Side-chain swaps in a minibinder against TFB5

The target is general transcription and DNA repair factor IIH subunit TFB5, from Chlamydomonadales.

Target sequence: MVSAKKGTLLRSDVPTKVYIVHLNSQYKAEGKKEFIIADLDERTLLINPAYLDEIRAALKKYSDELTFEPTEKQPGQQ

Starting binder, the initial lead: SPEDEIMLEIVADPLPSIKKQFADDPEIVRIVDDIREARRKGDRREAIRLAKKLLKRIGAKLGIEVSFLYIPN

All structures here were computed, and every gain or loss in binding was predicted rather than measured.

The first variant combined Leu62Ala and Glu65Ser. Leu62, in the binder's third helix, had grazed the target's Leu46, while Glu65, on the binder's strand, had made backbone hydrogen bonds with the target's Lys5 and Gly7. Predicted binding deteriorated, and no reliable complex emerged. Lost hydrophobic bulk or a less stable strand could have been responsible, but the swaps could not be separated.

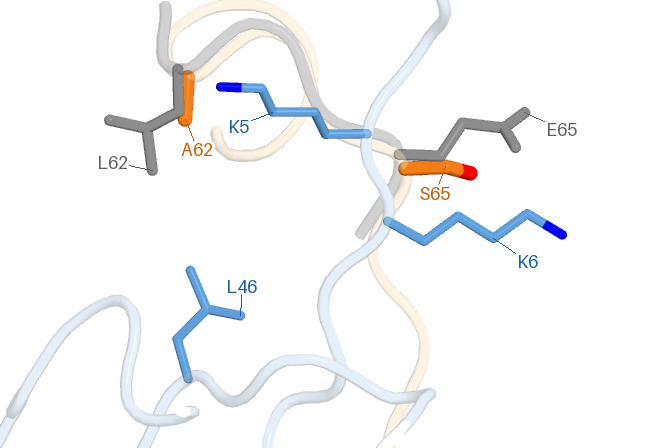
Leu62Ala and Glu65Ser near the target's Lys5, Lys6 and Leu46, with old side chains in gray, new ones in orange and target residues in blue. Dashes in these pictures mark polar contacts in a single prediction; the text follows the consensus of the predictions, so the two can differ.

Phe68Tyr changed a strand residue that lightly touched the target's Thr8 and Leu9. As far as predicted binding went, it was neutral, and the current lead stayed. Tyrosine made the same faint contacts, suggesting there was room for its hydroxyl.

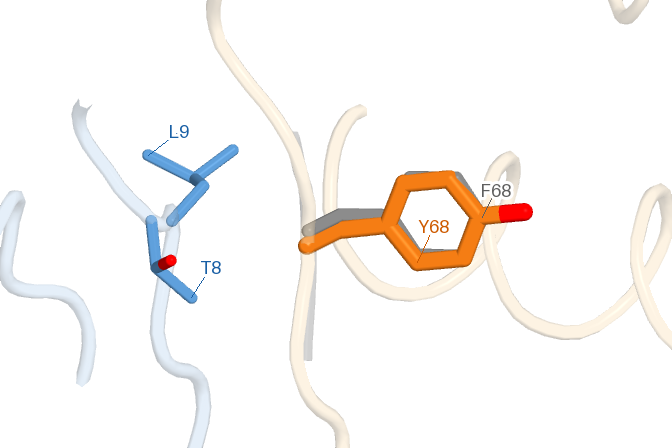
Phe68Tyr beside the target's Thr8 and Leu9.

Pro14Met replaced a proline in the binder's first helix that rested against the target's Asp41 and Thr44. With methionine present, the binder's hold was expected to loosen. Its placement became uncertain, perhaps because a long, flexible side chain could not fit where the compact ring had.

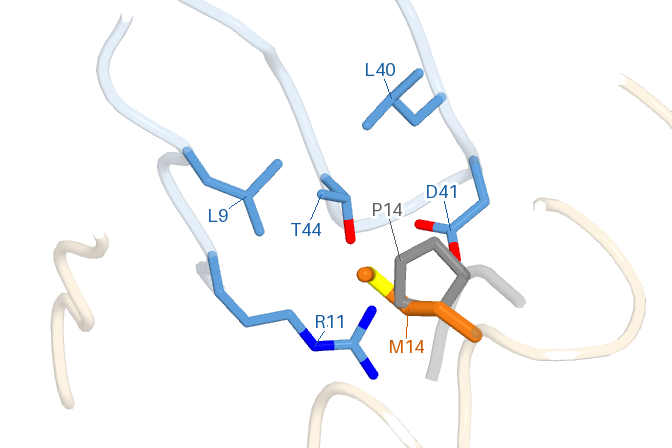
Pro14Met with the target's Asp41, Thr44 and nearby residues.

Ile64Phe altered the loop before the binder's strand, where isoleucine lay against the target's Lys5 and Lys6. For modelled binding, the swap was detrimental. No dependable arrangement was found; the aromatic ring may have been the wrong shape for this spot.

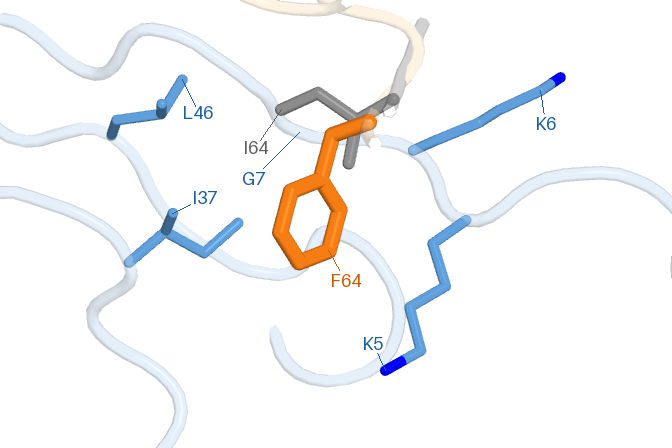
Ile64Phe near the target's Lys5, Lys6 and Leu46.

Leu69Ala shortened a strand residue that leaned on the target's Arg56 and made backbone hydrogen bonds with its Leu9 and Arg11. Computed binding remained comparable, and the swap was not kept. The Arg56 contact vanished while the backbone bonds survived, so the main chain probably mattered most here.

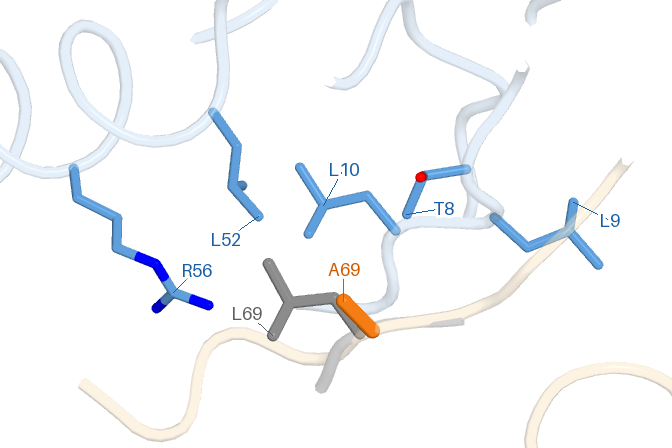
Leu69Ala with the target's Leu9, Leu10, Leu52 and Arg56.

Ser67Glu changed a strand serine that hydrogen-bonded to the target's Thr8 and paired through its backbone with the target's Gly7 and Leu9. The predicted effect was neutral, leaving the current lead in place. Glutamate formed a salt bridge with the target's Lys6, and the binder's Val66 settled against the target's Leu46. However, the backbone bond to Leu9 disappeared, as did the hold of the binder's Leu69 and Tyr70 on the target's Arg11. Gains and losses apparently cancelled.

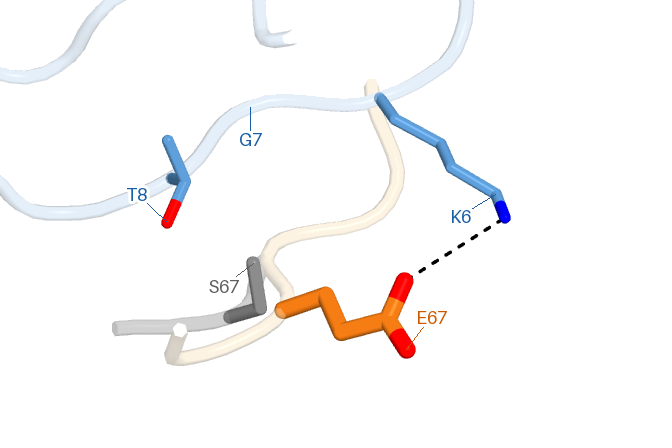
Ser67Glu beside the target's Lys6, Gly7 and Thr8.

Gln21Asn trimmed a first-helix residue that touched the target's Leu40 and hydrogen-bonded to the backbone there and at Asp39. The binder's hold was predicted to tighten, and this variant became the current lead. Asparagine kept the Leu40 interactions but gave up the Asp39 bond. The shorter amide may have suited the gap better, though the contacts alone did not explain the gain.

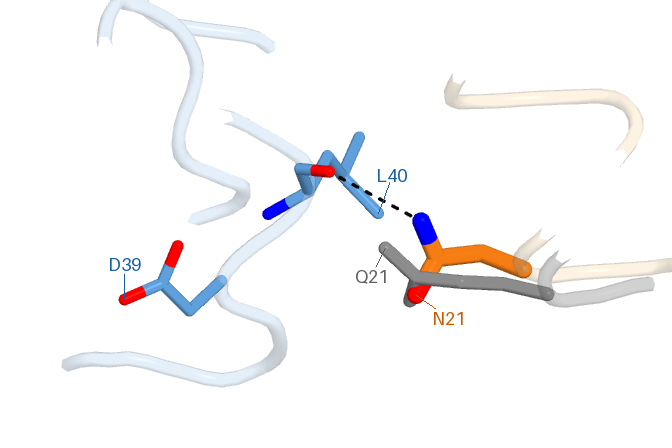
Gln21Asn beside the target's Asp39 and Leu40.

Leu62Glu put a charge on the third-helix position that skimmed the target's Leu46. For binding, this was computed to be detrimental, with no trustworthy complex. Together with the earlier variant containing alanine here, it suggested that leucine supplied useful hydrophobic bulk, possibly to the binder's own fold.

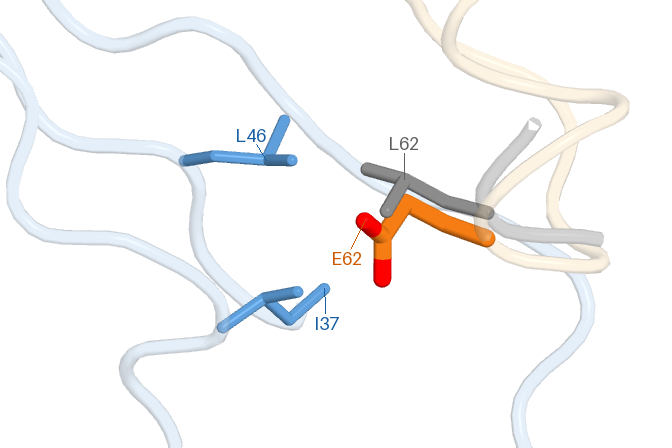
Leu62Glu near the target's Ile37 and Leu46.

Ser17Arg enlarged a first-helix residue that, in the current lead, touched and hydrogen-bonded to the target's Asp41. Predicted binding deteriorated sharply, and the binder could not be placed with confidence. Arginine can pair with aspartate, but it probably needed more room than this close approach allowed.

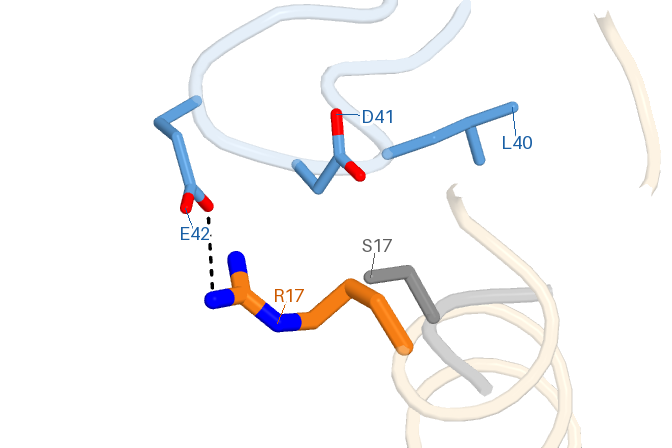
Ser17Arg facing the target's Leu40, Asp41 and Glu42.

Asp13Asn removed the charge from a first-helix residue that lay against the target's Arg11 and formed a salt bridge with it. In the model, this was detrimental to binding. Asparagine still touched Arg11, but the salt bridge was gone, so it likely took up the same space without the electrostatic reward.

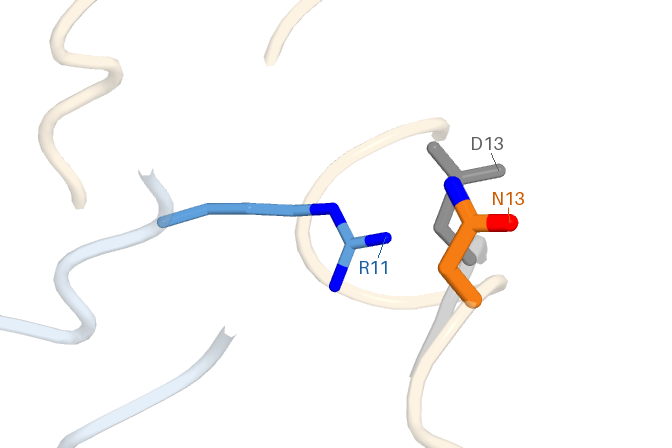
Asp13Asn beside the target's Arg11.

Leu55Ile changed a third-helix residue in marginal contact with the target's Leu9. With this swap, the binder's hold was expected to loosen. Isoleucine kept the marginal contact, and the binder's Phe68 and Leu69 even gained contacts, the former with the target's Leu9 and the latter with its Leu10 and Arg56. These did not explain the loss, though a beta-branched residue may have suited the helix less well.

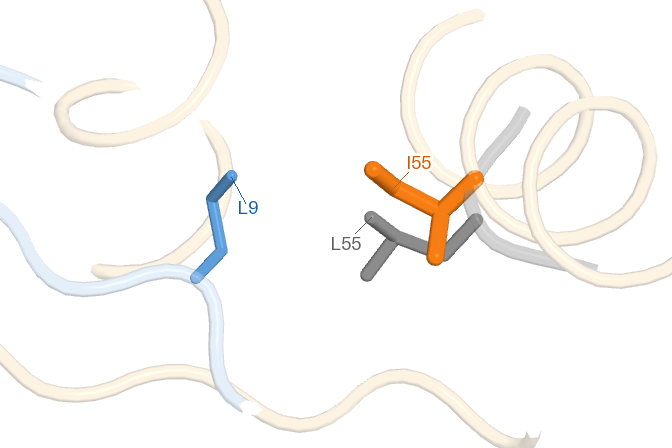
Leu55Ile near the target's Leu9.

Ile64Val shortened the loop residue lying against the target's Lys5 and Lys6. For predicted binding it was strongly detrimental, and no convincing complex formed. Since both a larger and a smaller hydrophobic residue had fared worse, the site seemed to need isoleucine's particular size and shape.

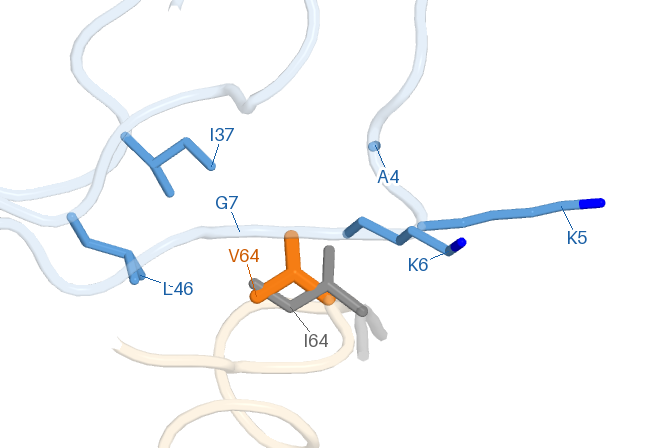
Ile64Val near the target's Lys5, Lys6 and Leu46.

Phe68Tyr was then tried in the binder carrying Asn21, where the strand's phenylalanine still only brushed the target's Thr8 and Leu9. Computed binding improved, and the variant became the current lead. Tyrosine's contacts were just as light and offered no explanation. Given the earlier neutral result, the benefit may have depended on Asn21 or reflected variation between predictions.

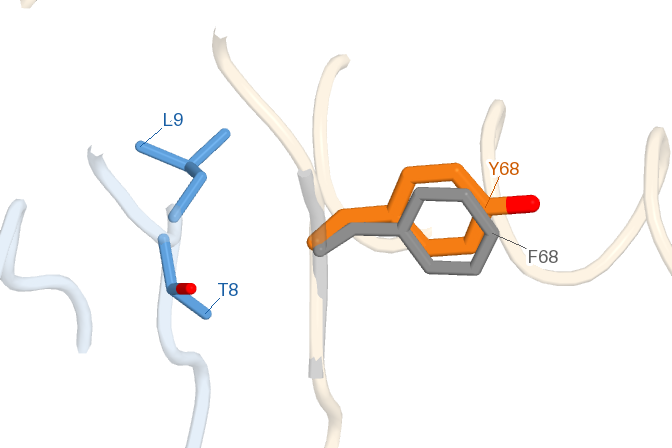
Phe68Tyr next to the target's Thr8 and Leu9.

Leu69Ser made a strand position polar; the leucine now touched the target's Leu52 and still paired through its backbone with the target's Leu9 and Arg11. The swap was predicted to be neutral and was not carried forward. Serine kept the backbone bonds and traded the Leu52 contact for a hydrogen bond to the target's Arg56. As with alanine, the side chain seemed secondary.

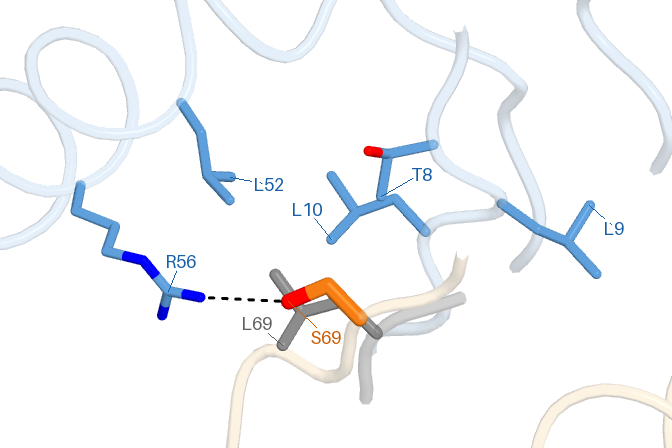
Leu69Ser with the target's Leu9, Leu10, Leu52 and Arg56.

Val66Lys replaced a strand valine that made glancing contact with the target's Gly7 and Leu46. The binder's hold was expected to loosen greatly, and no reliable bound position was found. A long, charged side chain was probably hard to accommodate beside that leucine, and valine's preference for strands was lost too.

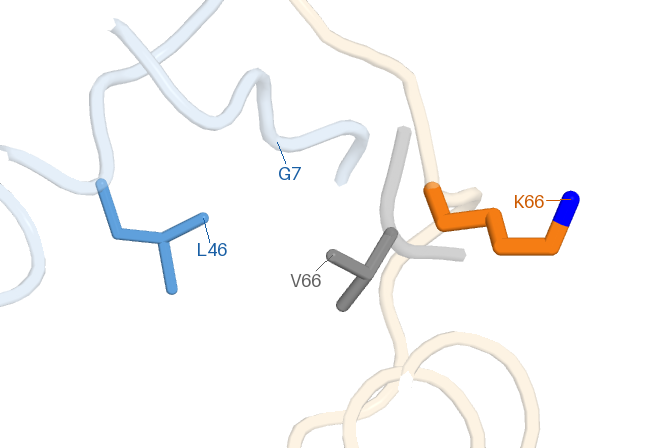
Val66Lys near the target's Gly7 and Leu46.

Asp13Gly and Ser17Gly together removed side chains a turn apart on the first helix. Asp13 had formed the salt bridge with the target's Arg11, and Ser17 had rested against the target's Asp41. For predicted binding, the pair was highly beneficial, and both swaps were kept. Gly13 only grazed the target's Arg11 and Asp41, and Gly17 its Leu40. Meanwhile, the binder's Pro14 gained contact with the target's Asp41, its Ile18 met the target's Leu40, and its Ser67 added a hydrogen bond to the backbone of the target's Gly7. The helix may have seated more closely, outweighing the lost salt bridge in a way Asn13 could not. Neither glycine was tested alone, so the credit belonged to the pair.

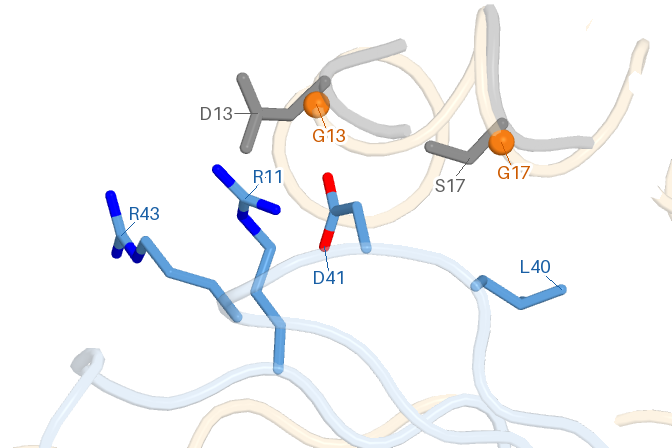
Asp13Gly and Ser17Gly facing the target's Arg11, Leu40, Asp41 and Arg43.

That variant was the best overall, carrying Asp13Gly, Ser17Gly, Gln21Asn and Phe68Tyr. It was predicted to bind far better than the starting design, with a confidently modelled interface.

Final binder: SPEDEIMLEIVAGPLPGIKKNFADDPEIVRIVDDIREARRKGDRREAIRLAKKLLKRIGAKLGIEVSYLYIPN

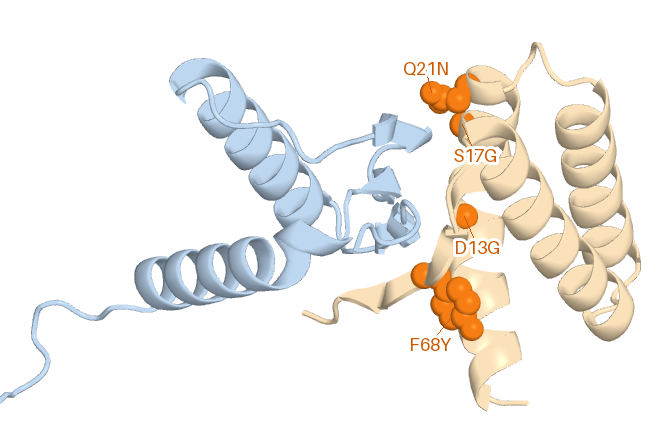
The final complex, with the target in pale blue, the binder in pale orange and side chains that differ from the start as orange spheres.

For this target, the predictions favored a binder strand that paired through Glu65, Ser67, Leu69 and Ile71 with the target's backbone at Lys5, Gly7, Leu9 and Arg11. Binder position 69 accepted small or polar side chains, while glutamate at 67 brought no net gain. Isoleucine was preferred at 64, valine at 66, leucine at 55 and 62, and, tentatively, tyrosine at 68. In the final model, the binder's Ile10 met the target's Leu9 and Arg11, its Tyr70 met Arg11 and Arg43, and its Ile71 met Leu10 and Leu59, although these binder positions were never varied.

Opposite the target's Leu40, Asp41 and Thr44, the predictions favored a compact helix face: Pro14, glycines together at 13 and 17, hydrophobic Ile18 and the short amide of Asn21. They argued against long side chains at binder positions 14 and 17, charges at 62 and 66, resizing residue 64, and merely neutralizing Asp13 while keeping its bulk.